Client: The target is an AsnC family transcriptional regulator: MHTLDDTDKQLLNLLQDDATLPLKTLAERLNISTATAQRRINALTTQKIIARQVAIVDPVKVGHQLTVIVMVKMLHSNTSMQQRFERLMAAQNSVTSCYEISGDYDFILLVNSKNMQDYHAFTRQWLTSENNVAQFNSQFAMNFIKSGTKITLD

The starting minibinder is: MTLEQRAALSAILLRNIAENIESTERRLKRSSSEERRKMYRKHLEFLRNSFDEILEEYRETLRKLQ

Consultant: All structures and binding effects discussed here are computed predictions, not experimental results.

Client: What does M to I at binder position 39 do in the first round?

Consultant: Predicted binding is about the same, so the starting design remains the parent, the best so far. In helix 2, M39 rests against the target's M142 and N143. Isoleucine reaches only N143, which suggests that its contact with M142 is dispensable.

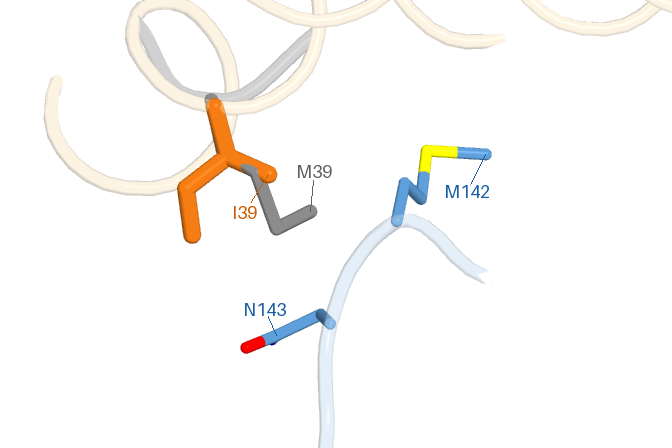
M to I at position 39, with the old side chain gray, the new one orange and target residues M142 and N143 blue. The close-ups each come from a single predicted structure, whose polar contacts are dashed; the text follows the consensus of the predictions, so the two can differ.

Client: And I to R at position 12, with E to D at position 57?

Consultant: No real change is expected, and the parent stays. Arginine keeps the contact with target F136 and adds Q135, while binder R6 settles against target R124. The shorter aspartate retains the salt bridge to R124 but loses the hydrogen bond to target H120. These effects may cancel.

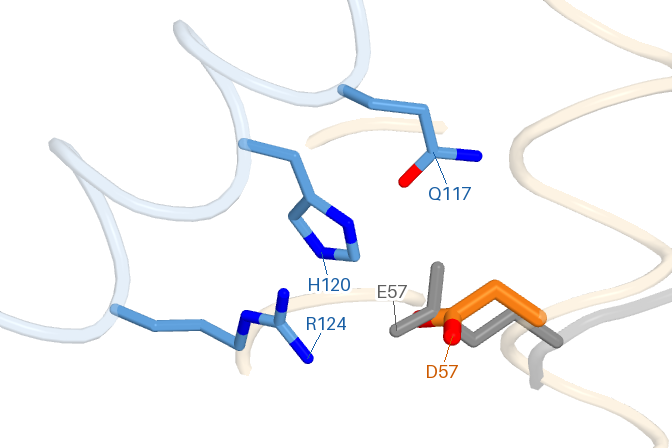
E to D at position 57, beside target Q117, H120 and R124.

Client: What about L to V at position 47?

Consultant: That is a predicted loss. L47 in helix 2 leans on target F140, and valine, a carbon shorter, may not reach the ring. This is an inference, as the variant cannot be placed reliably on the target.

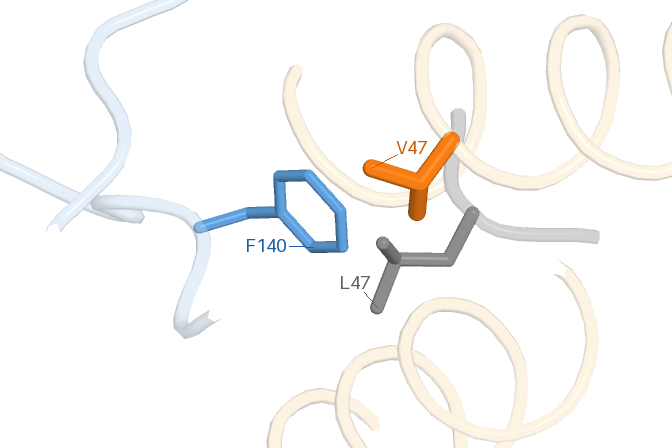
L to V at position 47, beside target F140.

Client: How do I to K at position 17 and F to N at position 46 fare?

Consultant: They are expected to hurt badly. In the parent, I17 touches target M116 and F140, while F46 covers target L66 and M116. The variant has no dependable binding arrangement. Polar side chains probably suit this greasy patch poorly, though neither substitution can be blamed alone.

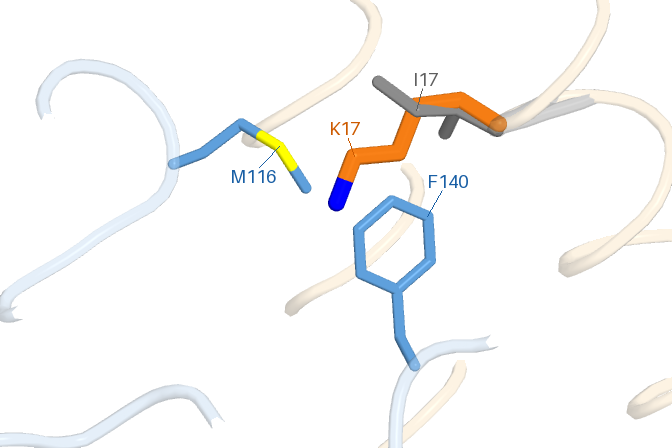
I to K at position 17, overlaid on the parent's pose beside target M116 and F140.

Client: What happens with S to Y at position 50?

Consultant: A loss is predicted. The small serine in helix 2 sits directly against target M116, so a bulky ring may not fit, but where the tyrosine ends up is uncertain.

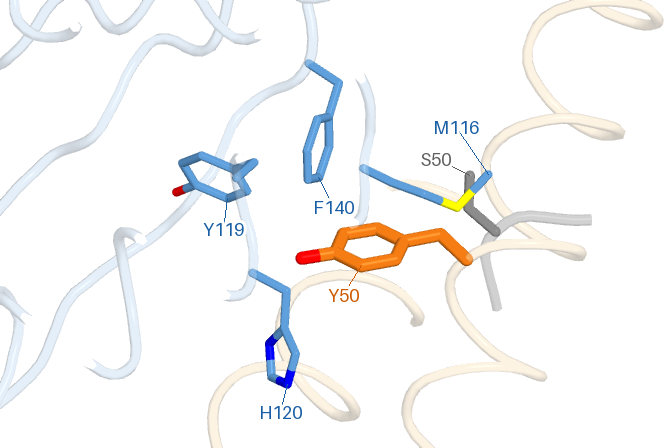
S to Y at position 50, among target M116, Y119, H120 and F140.

Client: And F to V at position 46, with E to L at position 57?

Consultant: The pair is expected to hurt, and its contacts are unresolved. Valine offers less surface than phenylalanine to target L66 and M116. Leucine cannot reproduce glutamate's hydrogen bond to target H120 or its salt bridge to R124. Either could be responsible.

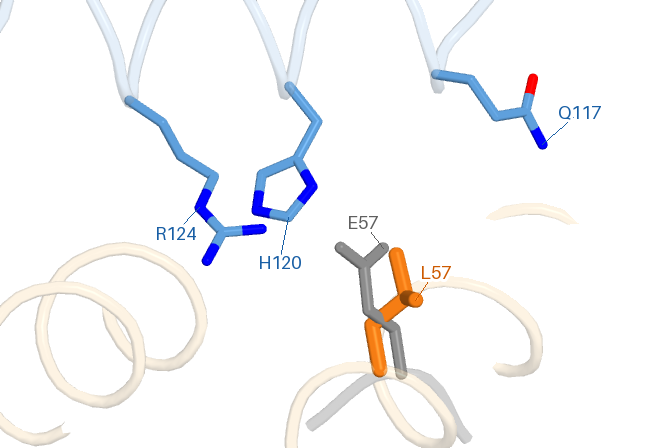
E to L at position 57, near target Q117, H120 and R124.

Client: What of L to N at position 13, plus N to Y at position 16?

Consultant: This round brings a large predicted loss, with no trustworthy placement. In helix 1, L13 nestles among target M116, Y119 and H120, while N16 hydrogen-bonds to the backbone and side chain of target S138. The pair plausibly sacrifices both a hydrophobic anchor and a precise polar fit.

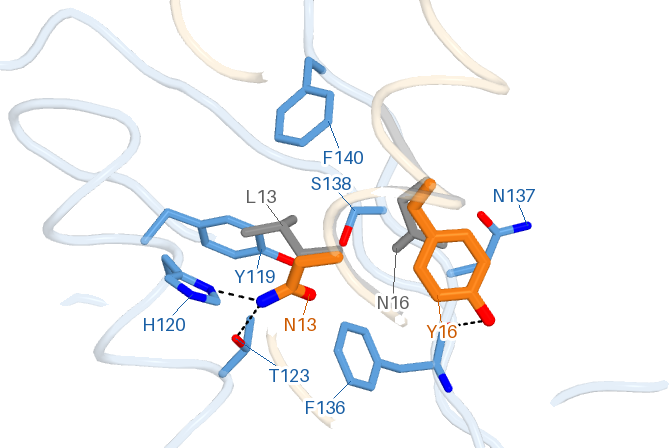
L to N at position 13 and N to Y at position 16, near target Y119, H120, N137 and S138.

Client: How about R to V at position 6, with I to E at position 17?

Consultant: Together they give a predicted loss. Valine removes a positive charge near target R124, but glutamate puts a negative one where isoleucine meets target M116 and F140. Burying that charge seems the likelier problem, although it is not isolated and the bound structure is unclear.

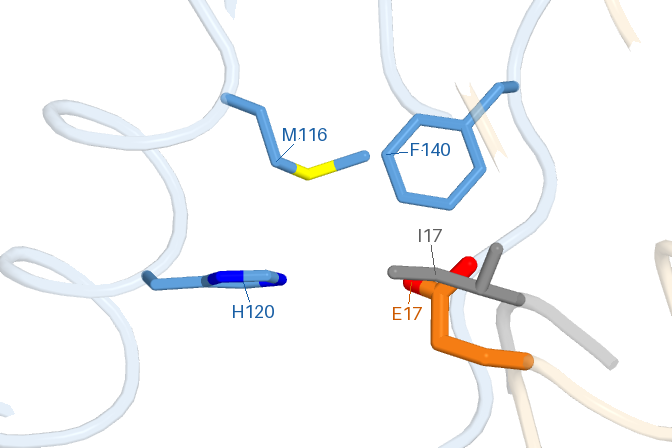
I to E at position 17, near target M116, H120 and F140.

Client: And Y to W at position 40, with S to I at position 50?

Consultant: A large loss is predicted. Y40 lies against target M142 and S50 against target M116, and both replacements are bigger. Crowding at position 50 would agree with the earlier tyrosine result, but without a reliable structure, tryptophan remains a suspect too.

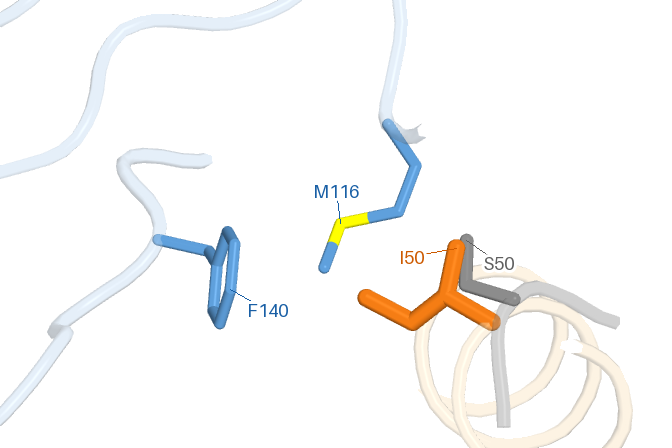
S to I at position 50, beside target M116 and F140.

Client: What does L to E at position 9 do?

Consultant: It is essentially neutral in the predictions, so the parent is still the starting design. In helix 1, leucine lies along target R124, whereas glutamate only grazes target H120, T123, L127, T128 and F136. The leucine's packing appears nonessential.

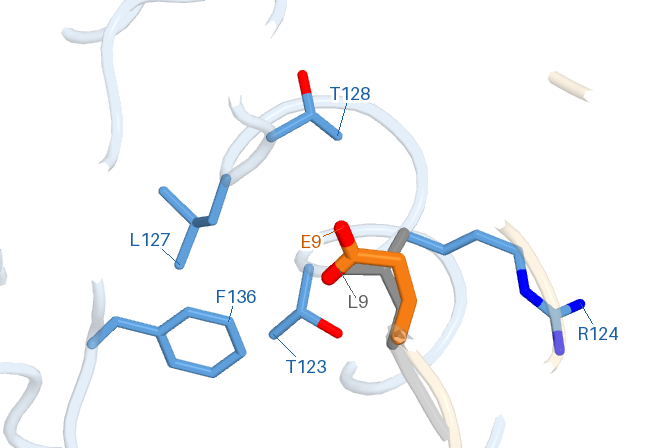
L to E at position 9, among target T123, R124, L127, T128 and F136.

Client: And L to Y at position 13?

Consultant: That substitution is expected to hurt severely, and no convincing complex emerges. Leucine's niche among target M116, Y119 and H120 may be too tight for a hydroxyl-bearing ring. Taken with the asparagine round, this points to a need for a medium-sized nonpolar side chain.

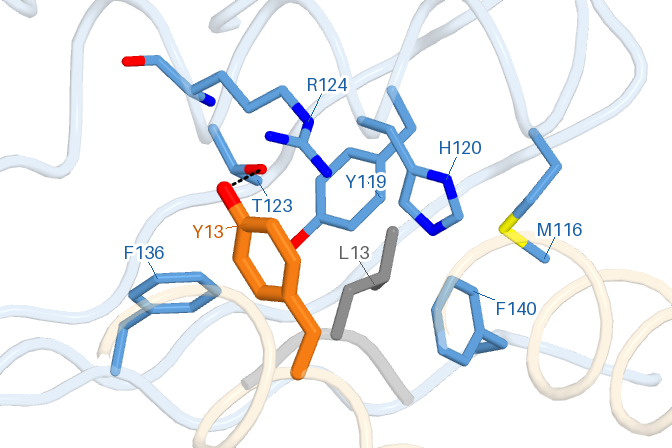
L to Y at position 13, with target residues including M116, Y119 and H120.

Client: What about R to L at position 6?

Consultant: Predicted binding holds level, and leucine is not kept. It touches target R124, where arginine brings two positive charges close together. Simply removing that repulsion seems to be worth little.

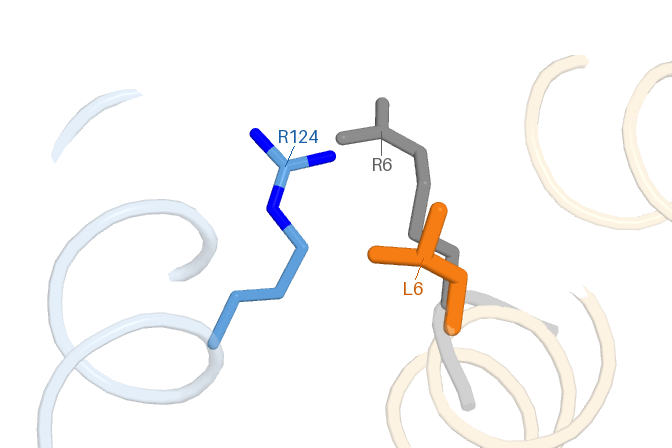
R to L at position 6, beside target R124.

Client: How do I to Q at position 12 and E to Y at position 57 fare?

Consultant: They yield a predicted gain, and this design becomes the parent. Glutamine preserves isoleucine's contact with target F136, adds Q135, and hydrogen-bonds to the F136 backbone in a target strand. Tyrosine gives up glutamate's salt bridge and its hydrogen bond to target H120, instead lying against H120 and R124 and hydrogen-bonding to R124. Binder R6 also no longer sits close to that arginine. An amide suits exposed backbone, and a ring offers broad packing, but the credit cannot be divided.

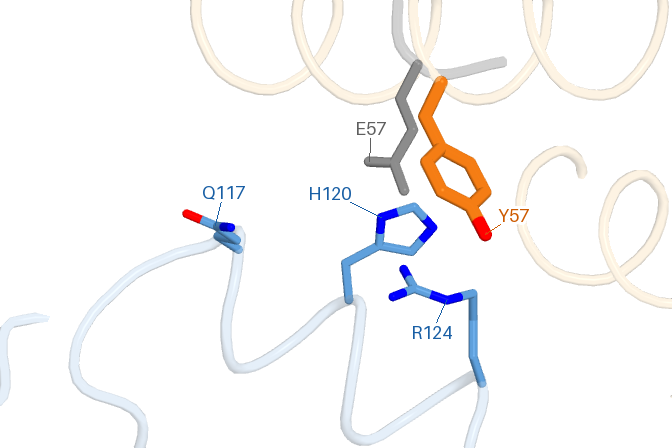
E to Y at position 57, near target Q117, H120 and R124.

Client: From that parent, what does R to E at position 6 do?

Consultant: It is expected to help, and it carries forward. R6 has no persistent target contact in this parent, whereas glutamate rests against target R124 and forms a salt bridge. Leucine's neutral result suggests that the opposite charge is what matters, though the parents differ.

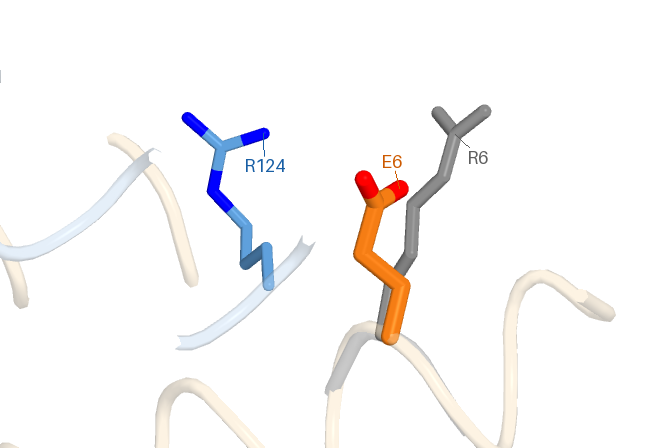
R to E at position 6, beside target R124.

Client: And R to F at position 27, with Y to S at position 40?

Consultant: The prediction hardly moves, so neither is retained. Both original residues touch target M142. Phenylalanine makes no lasting contact and serine only brushes it, again suggesting that some packing around this loop residue can be spared.

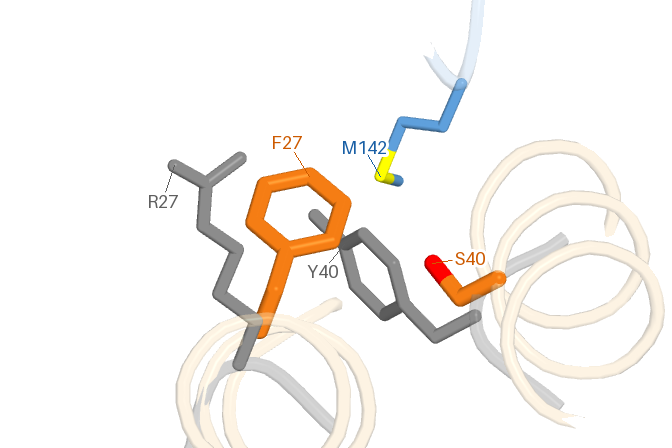
R to F at position 27 and Y to S at position 40, near target M142.

Client: What about N to V at position 20, with H to F at position 43?

Consultant: The result is a predicted loss. Valine still touches target F140, and phenylalanine, like histidine, meets F140 and M142. However, asparagine's hydrogen bonds to the target backbone at S138 and F140 disappear, and binder L47 loses contact with F140. Nonpolar packing apparently cannot replace those bonds, though either substitution may contribute.

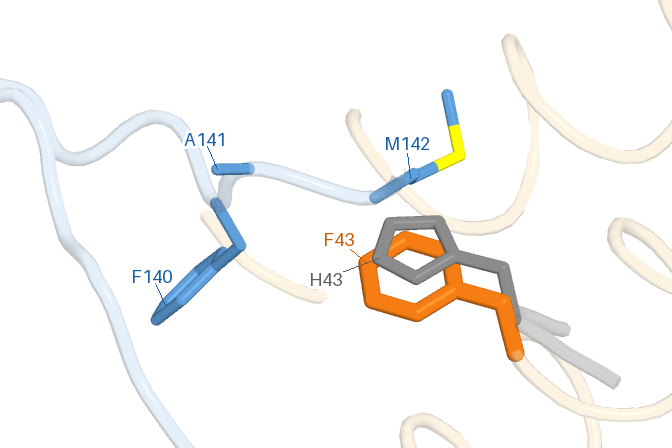
H to F at position 43, beside target F140, A141 and M142.

Client: And L to K at position 9?

Consultant: Lysine is expected to hurt. It trades leucine's contact with target R124 for L127 and T128, and hydrogen-bonds to the target backbone at L127 and V133. Those contacts do not explain the loss. Since glutamate is tolerated in the starting design, a positive charge near R124 may be unfavorable.

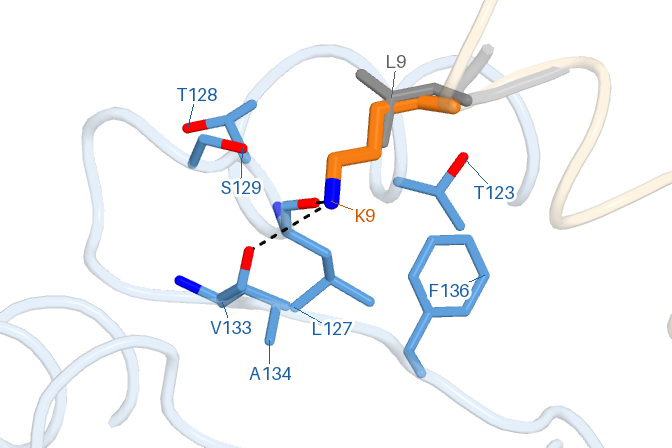
L to K at position 9, with target residues including L127, T128 and V133.

Client: What do M to P at position 1 and Q to E at position 5 do?

Consultant: A gain is predicted, and both are kept. At the binder's tip, proline contacts target T128 in place of methionine's R124. Glutamine only skims target S129, whereas glutamate hydrogen-bonds to its backbone and side chain and rests against T128. Binder E6 loses its packing and salt bridge with R124, so the new hold on this target loop presumably outweighs that, with each substitution's share unknown.

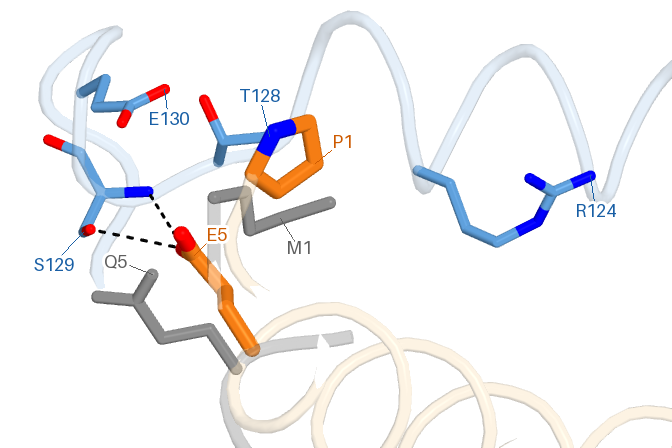
M to P at position 1 and Q to E at position 5, near target R124, T128, S129 and E130.

Client: Which design is best overall?

Consultant: That one, with a large predicted gain over the start and a confidently modelled interface. It carries P1, E5, E6, Q12 and Y57: PTLEEEAALSAQLLRNIAENIESTERRLKRSSSEERRKMYRKHLEFLRNSFDEILEYYRETLRKLQ

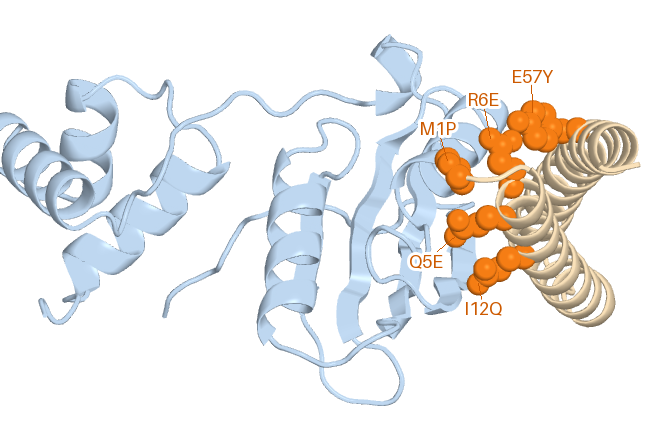
The final complex, with the target pale blue, the binder pale orange and side chains that differ from the start as orange spheres.

Client: What does this target want from a binder?

Consultant: The predictions favor a hydrophobic core, with binder L13, I17, F46 and L47 covering target L66, M116, Y119 and F140, and a small residue at position 50. Alongside it, they favor amides at binder positions 12, 16 and 20 that hydrogen-bond to the target strand's backbone at F136, S138 and F140.

The predicted gains lie around that core: Q12 paired with Y57, whose ring meets target H120 and R124, and P1 paired with E5 at the target's T128 and S129. Glutamate is also favored at position 6, although its salt bridge does not persist. Contacts with target M142 look more negotiable.

The predictions argue against charge at binder position 17, a polar or bulky replacement at 13, smaller side chains at 46 or 47, bulk at 50, lysine at 9, and giving up the backbone hydrogen bonds. Several of those warnings rest on paired substitutions, so the clearest are tyrosine at 13 or 50, valine at 47 and lysine at 9.